Q: What chemical problem does this binding site pose? The target is an ArnR1-like winged helix-turn-helix domain-containing protein from Methanosarcinaceae, and the binder is a nanobody.
Target sequence: MGVVNIRRSRIDITLDILKIASNGAKKTEIVYGANLNSNITNKYLDMLKQKELIKQQENIFVTTDKGKEYQELAKGLELK
Starting nanobody: EVQLVESGGGLVQAGGSLRLSCVASGITLEGNLLAWYRQPPGNERDWVATILDDRTNYADSVKGRFTVSRDNAKNTLYLQMNSLEPEDTATYYCWDHDNRIWGQGTLVTVSS

Structure prediction before any mutation:
Amino acid sequence: MGVVNIRRSRIDITLDILKIASNGAKKTEIVYGANLNSNITNKYLDMLKQKELIKQQENIFVTTDKGKEYQELAKGLELK
Amino acid sequence: EVQLVESGGGLVQAGGSLRLSCVASGITLEGNLLAWYRQPPGNERDWVATILDDRTNYADSVKGRFTVSRDNAKNTLYLQMNSLEPEDTATYYCWDHDNRIWGQGTLVTVSS
Repeated sequence: MGVVNIRRSRIDITLDILKIASNGAKKTEIVYGANLNSNITNKYLDMLKQKELIKQQENIFVTTDKGKEYQELAKGLELK
Repeated sequence: EVQLVESGGGLVQAGGSLRLSCVASGITLEGNLLAWYRQPPGNERDWVATILDDRTNYADSVKGRFTVSRDNAKNTLYLQMNSLEPEDTATYYCWDHDNRIWGQGTLVTVSS
């Protein structure tokens, strides 16, 4: 058998979005930059806003200080 | 009321083991970014371990000796501590980052 494809986990996608939005990003930039579709991106953005990891001002999403702390604590997490 | 309550601390000989528990009430731990920290006497609070879903990470000083886990049905976070050393003496705190809540701590004393 060939090499097993490794898909991103929800944690990986979350960290990708928080990185893209670090200095502010439109939804379209997040969709493209995180290699998602619009519907999946909406689900993540809703969850991240509810958890206060991202905030939205008009059309711009920005990673909060709580979101930056999340990135630091989640850094280096491995399956076990 | 929302709280995290640690238990399982105590006095143990070097080389021994303890399992710490952190029971949550008023909040649900499943899906949250959770961590253990410790504060040695007279020192700053230091990161020990983090868990999120099935993923973990550890401070270098405890890798291979400590294991963090959780039981979602019991709404409880655990820290299994093996091969304890006197340098592990500290008050251990659980932390729920999602809710920004600390437990009150449980004292672990490791004697030589």

A: The site mixes grease with charge. Ile11, Leu73 and Leu77 of the target offer hydrophobic surface and Tyr70 an aromatic ring, while Arg10, Lys51, Lys66 and Lys80 sit among Asp12, Glu69 and Glu78. A binder has to cover the first group and match charges with the second. The structures and the verdicts on binding discussed here all come from computational prediction; none was measured in a laboratory. Nanobody residues are numbered sequentially along the chain, not by an antibody scheme.

Q: Start in CDR1. What does glutamine in place of Glu30 do?

A: This mutation is predicted to boost binding, and it is carried forward. Neither side chain has a steady contact with the target. The one recorded change is that the binder's Ala35 now touches target Leu73, which is too little to explain the gain.

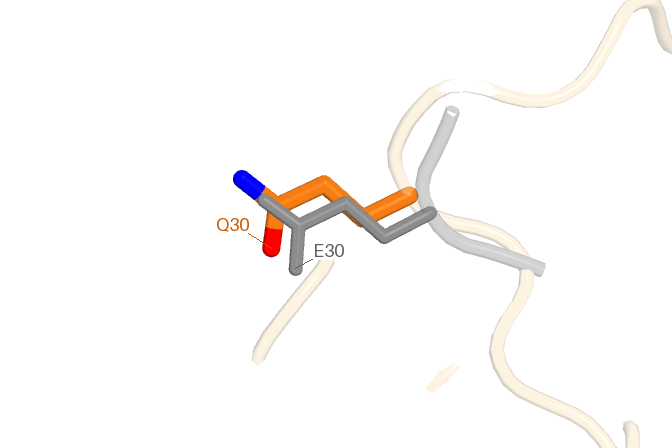
Glutamine in place of Glu30, with the old side chain in gray and the new one in orange; no target residue, which would be blue, is close enough to be drawn. In every panel, a dashed line is a polar contact in that particular model; the text counts only contacts that most of the models share.

Q: And aspartate in place of Gly31, next door?

A: The calculation sees essentially no change, so the incumbent stays. Gly31 only grazes target Arg10, and Asp31 only grazes Lys51. An acid near a lysine sounds useful, but the contact is probably too slight to matter. Leu33 of the binder also loses its touch on Ala74.

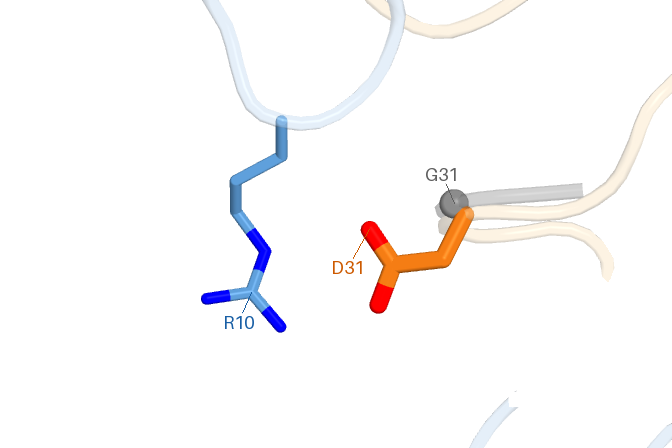
Aspartate in place of Gly31, with target Arg10 drawn.

Q: Now a triple variant: tyrosine in place of Arg55 and methionine in place of Thr56, both in CDR2, plus tryptophan in place of His97 in CDR3.

A: A large predicted loss; the incumbent is unchanged. Arg55 pairs its charge with target Asp12 and hydrogen-bonds to Ser9. Tyr55 keeps the Ser9 bond and much of the packing but cannot form the salt bridge, which may contribute. Met56 keeps the backbone pairing with Glu78. Trp97 gains Leu53 and holds its bond to Glu69, but loses His97's bond to the backbone of Lys66. With three mutations together, none can be blamed.

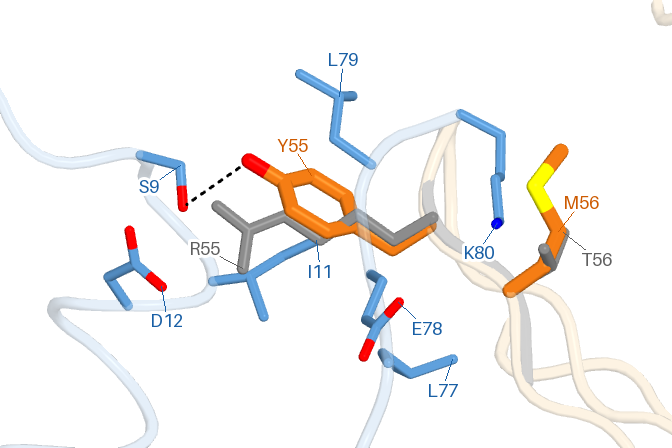
Tyrosine in place of Arg55 and methionine in place of Thr56, beside target Ser9, Asp12, Leu77 and Glu78.

Q: Another triple: serine in place of Gln30, isoleucine in place of Leu52 and glutamate in place of Asp53?

A: Disfavored by the calculation, and dropped. Position 30 still has no steady contact. Leu52 covers target Ile11 and Leu77; Ile52 keeps Ile11 but exchanges Leu77 for Tyr70. Glu53 touches Ile11 just as Asp53 does. The change in hydrophobic coverage may matter, but the variant doesn't separate its parts.

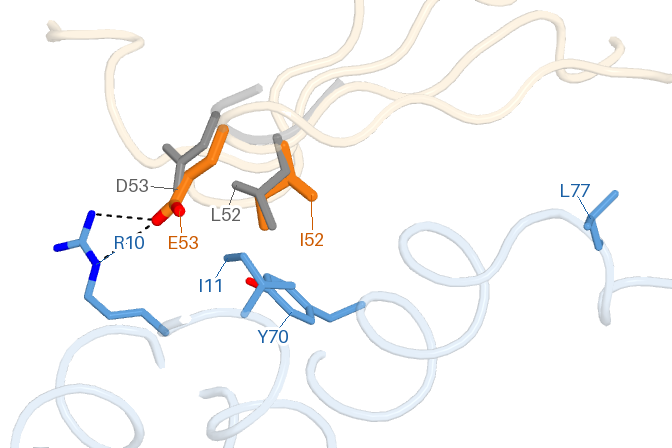
Isoleucine in place of Leu52 and glutamate in place of Asp53, near target Arg10, Ile11, Tyr70 and Leu77.

Q: Back to CDR3, with one mutation: glutamine in place of His97?

A: Binding is predicted to improve, and Gln97 joins the incumbent. The side chain still hydrogen-bonds to target Glu69 and lies against Tyr70 and Leu73, but it gives up His97's contacts with Lys66. Thr50 and Asp53 of the binder each lose a contact too. On contacts alone, the gain is unexplained.

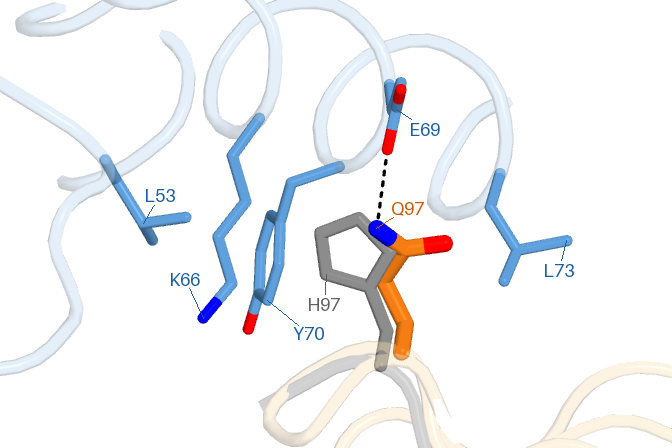
Glutamine in place of His97, with target Lys66, Glu69, Tyr70 and Leu73 among the residues drawn.

Q: What about isoleucine in place of Leu33, arginine in place of Asn57 and tryptophan in place of Gln97, all at once?

A: A predicted gain, and all three are carried forward. Trp97 keeps the bond to target Glu69 and the contacts with Tyr70 and Leu73, and adds Leu53 and Lys66; its large aromatic surface plausibly helps. Ile33 still covers Tyr70 and Leu73 but not Ala74. Arg57 loses Asn57's bond to the backbone of Lys75 and keeps Gly76 and Leu77. Elsewhere, Asn32 now hydrogen-bonds to Lys51, and Asp53 forms a salt bridge with Arg10. The credit remains shared.

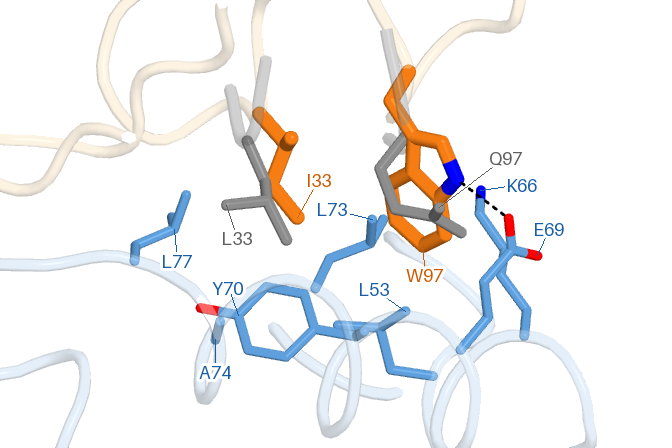
Tryptophan in place of Gln97 and isoleucine in place of Leu33, with target Leu53, Glu69, Tyr70 and Leu73 among those drawn.

Q: From that incumbent, try serine in place of Thr50, valine in place of Trp97 and lysine in place of Arg100.

A: Binding is predicted to diminish sharply, so the incumbent holds. The model cannot place any of the three new side chains reliably against the target. Before, Thr50 touched Leu77, Trp97 covered a broad patch and Arg100 paired with Glu69. Valine is far smaller than tryptophan, one plausible factor among three.

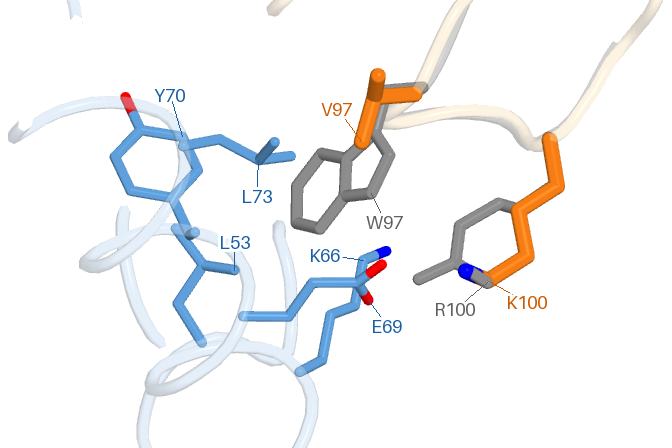
Valine in place of Trp97 and lysine in place of Arg100, near target Leu53, Lys66, Glu69, Tyr70 and Leu73.

Q: Serine in place of Asp53, in CDR2?

A: Strongly disfavored by the calculation, and not kept. Asp53 forms a salt bridge with target Arg10 and rests on Ile11. Ser53 has no charge to offer and makes only a faint contact with Ile11, so the lost charge pair is the likely reason.

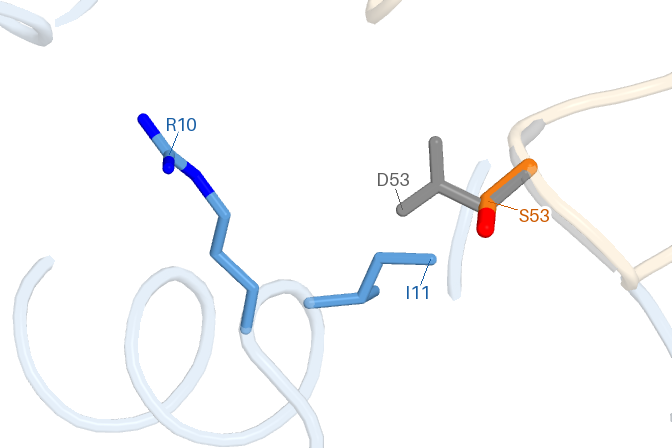
Serine in place of Asp53, with target Arg10 and Ile11.

Q: Arginine in place of Trp97?

A: Another large predicted loss, leaving the incumbent as it was. Trp97 spans target Leu53, Lys66, Tyr70 and Leu73 and bonds to Glu69; Arg97 has no reliably modelled position there. Arginine lacks the aromatic surface, which probably counts for more than its possible attraction to Glu69.

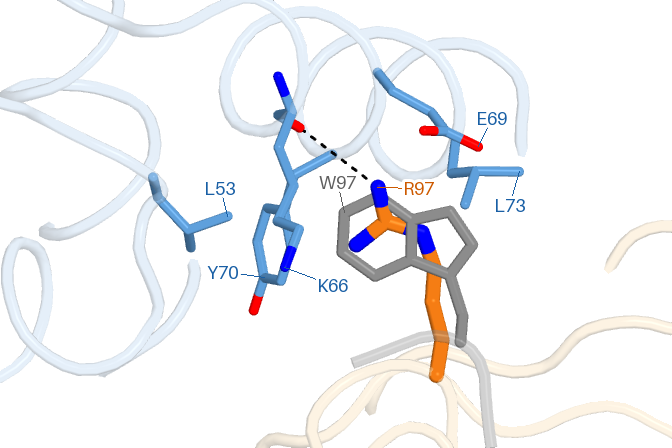
Arginine in place of Trp97, with target Leu53, Lys66, Glu69, Tyr70 and Leu73.

Q: Phenylalanine in place of both Asn32 and Leu52, with glutamate in place of Thr56?

A: Binding is predicted to fall a long way, and the variant is set aside. Phe32 loses Asn32's hydrogen bond to target Lys51, as a nonpolar side chain must. Phe52 touches the same residues as Leu52, and Glu56 keeps the backbone pairing with Glu78 and the contact with Lys80. The lost bond is a candidate cause, not an isolated one.

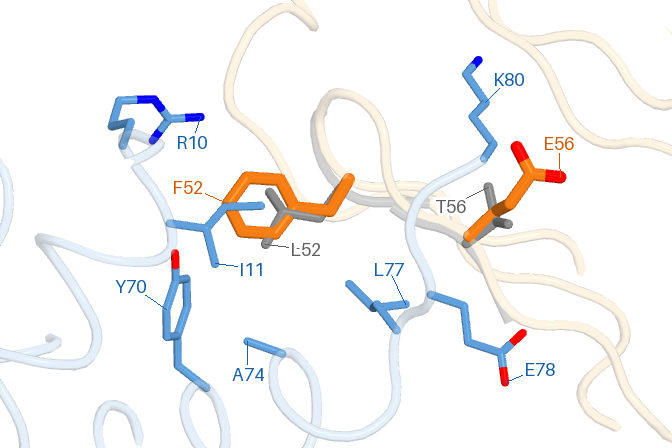
Phenylalanine in place of Leu52 and glutamate in place of Thr56, near target Ile11, Tyr70, Leu77, Glu78 and Lys80.

Q: Asparagine in place of Arg55?

A: The calculation predicts a large loss, and Arg55 stays. Arg55 reaches target Ser9 and Asp12 while packing along Ile11, Leu77, Glu78 and Leu79. Asn55, shorter and uncharged, touches only Leu77 and Glu78. The neighboring backbone pairings, Asp54 with Lys80 and Thr56 with Glu78, disappear as well.

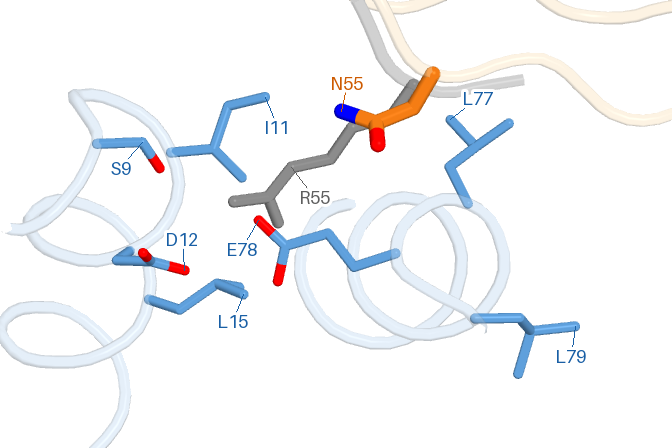
Asparagine in place of Arg55, with target Ser9, Ile11, Asp12, Leu77 and Glu78 among those drawn.

Q: Then phenylalanine in place of Arg55, which is bulkier?

A: It too is predicted to diminish binding severely, and it is not adopted. Phe55 retains every packing contact of Arg55 but neither the bond to target Ser9 nor the salt bridge with Asp12. That suggests packing alone is not enough here.

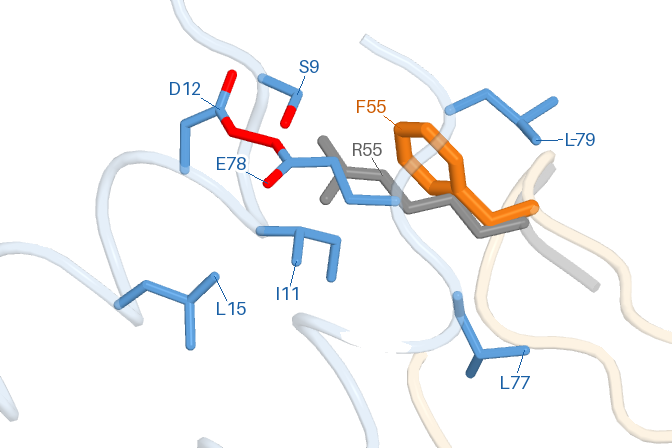
Phenylalanine in place of Arg55, with target Ser9, Ile11, Asp12, Leu77 and Leu79 among those drawn.

Q: Does glutamine in place of Trp97 do any better than arginine did?

A: No: the predicted loss is again large, and Trp97 remains. Gln97 keeps the bond to target Glu69 but otherwise touches only Leu73. The same residue served an earlier incumbent, but alongside Leu33 and Asn57. In the present setting, the aromatic surface appears to matter.

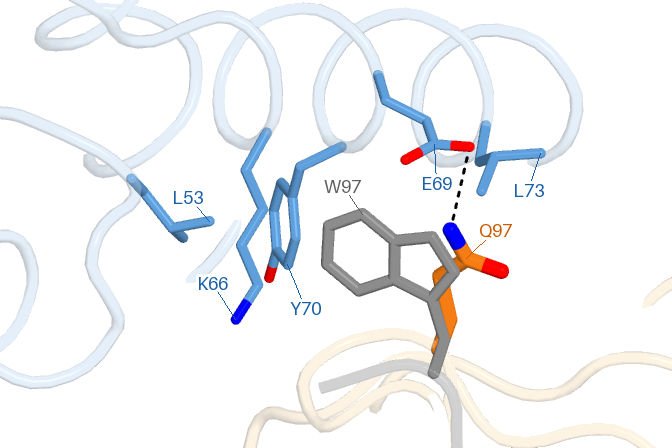
Glutamine in place of Trp97, with target Leu53, Lys66, Glu69, Tyr70 and Leu73.

Q: Leucine in place of Thr50, facing the greasy strip?

A: Disfavored, though not drastically, and the incumbent stands. Leu50 adds target Leu73 to Thr50's contact with Leu77, yet Arg57 of the binder loses its own hold on Leu77. The larger side chain may disturb its surroundings more than its extra contact repays.

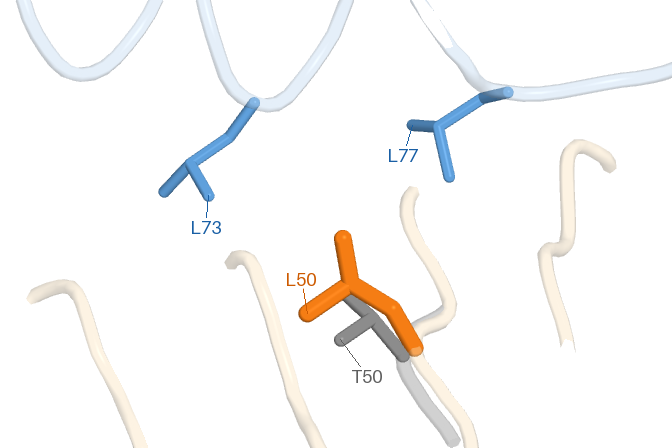
Leucine in place of Thr50, with target Leu73 and Leu77.

Q: Leucine in place of Arg55?

A: A plain predicted loss, so Arg55 is retained. Leu55 still covers target Leu77, Glu78 and Leu79, but loses Ile11, Ser9 and Asp12. As with phenylalanine, a nonpolar side chain leaves Asp12's charge unanswered.

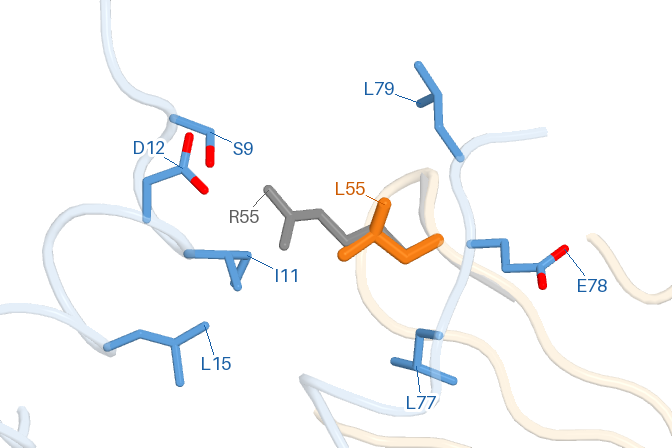
Leucine in place of Arg55, with target Ser9, Ile11, Asp12, Leu77 and Leu79 among those drawn.

Q: Glutamine in place of Asp98, in CDR3?

A: The prediction is roughly level, and the incumbent keeps Asp98. The salt bridge with target Lys51 goes, but Gln98's side chain bonds to the backbone of Lys51, while the binder's own backbone at 98 still bonds to Lys66. The new bond may compensate. Asp53 also loses its salt bridge with Arg10 here without a net penalty, so that pair's value may depend on context.

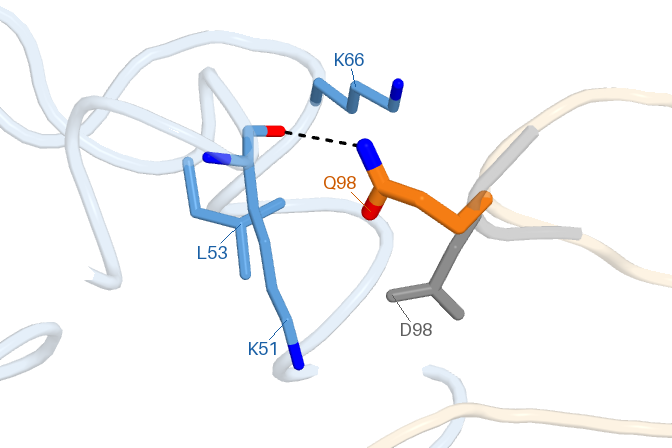
Glutamine in place of Asp98, with target Lys51, Leu53 and Lys66.

Q: Glycine in place of Thr50?

A: The calculation disfavors it, and Thr50 stays. Gly50 has no side chain to lay on target Leu77 and barely meets it. New contacts from Gly31 to Arg10 and from Leu52 to Ala74 evidently don't make up the difference.

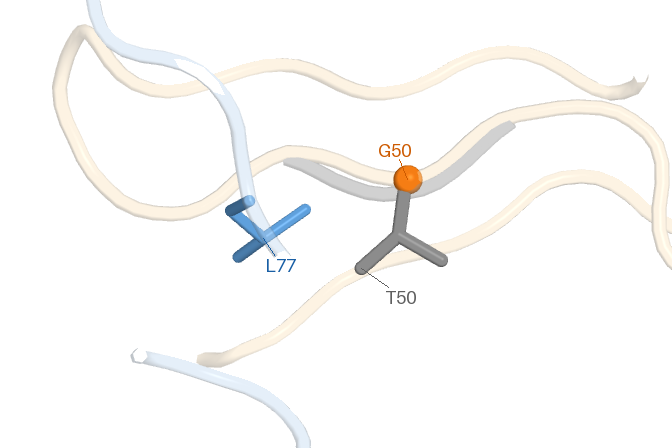
Glycine in place of Thr50, with target Leu77.

Q: Lysine in place of Arg55, with phenylalanine in place of both Trp97 and Arg100?

A: A large predicted loss, and none of it is kept. No new side chain has a reliable modelled position. Phe100 cannot pair with target Glu69 as Arg100 does, a plausible contributor, but the three effects are inseparable.

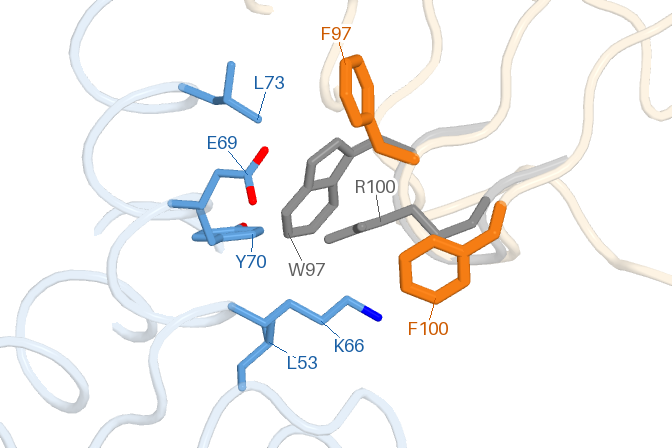
Phenylalanine in place of Trp97 and Arg100, laid onto the earlier design's pose, with target Leu53, Lys66, Glu69, Tyr70 and Leu73.

Q: And arginine in place of Asn32, in CDR1?

A: Binding is predicted to drop heavily, and Asn32 remains. It hydrogen-bonds to target Lys51, whereas Arg32 finds no steady partner. Two positive charges would repel, which is the likely reason. A backbone bond from Gly31 to Lys51 does not rescue the variant.

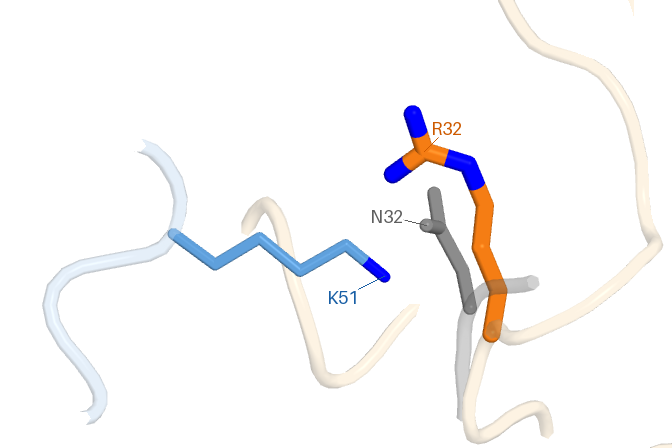
Arginine in place of Asn32, with target Lys51.

Q: Which design is left standing?

A: The incumbent carrying Gln30, Ile33, Arg57 and Trp97, which is predicted to bind far better than the starting nanobody.
Final nanobody: EVQLVESGGGLVQAGGSLRLSCVASGITLQGNILAWYRQPPGNERDWVATILDDRTRYADSVKGRFTVSRDNAKNTLYLQMNSLEPEDTATYYCWDWDNRIWGQGTLVTVSS

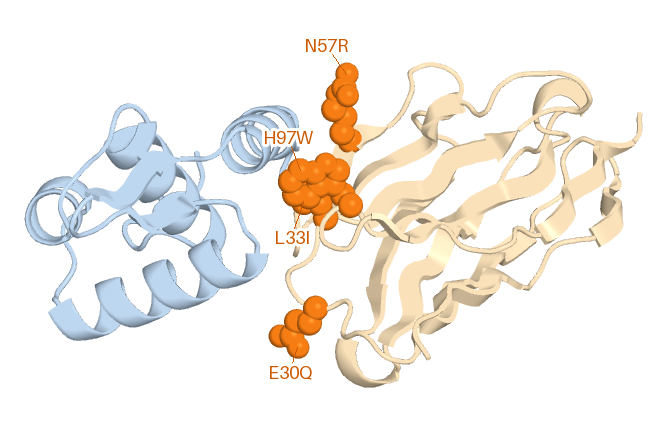
The whole final complex, with the target in pale blue, the nanobody in pale orange and the side chains that differ from the start as orange spheres.

Q: So what does this target want from a binder?

A: The predictions favor arginine at 55, where it answers Asp12, bonds to Ser9 and packs on Leu77; asparagine, phenylalanine and leucine each lose on their own. They favor a broad aromatic at 97 that can also bond to Glu69. Tryptophan beats glutamine and arginine there, while valine and phenylalanine were seen only in mixed variants.

Aspartate at 53 suits Arg10, and serine is a poor substitute. Position 50 favors threonine over both glycine and leucine. Position 32 favors asparagine facing Lys51, and position 98 tolerates either aspartate or glutamine. Leu52 covers grease, and Arg100 pairs with Glu69, but neither was tested alone. Nor were Ile33 and Arg57, so their share of the gain is open. Gln30 helps for reasons the contacts don't show.

What to avoid, on these predictions, is added positive charge at 32 beside Lys51, purely greasy replacements for Arg55, and the loss of Trp97's aromatic surface.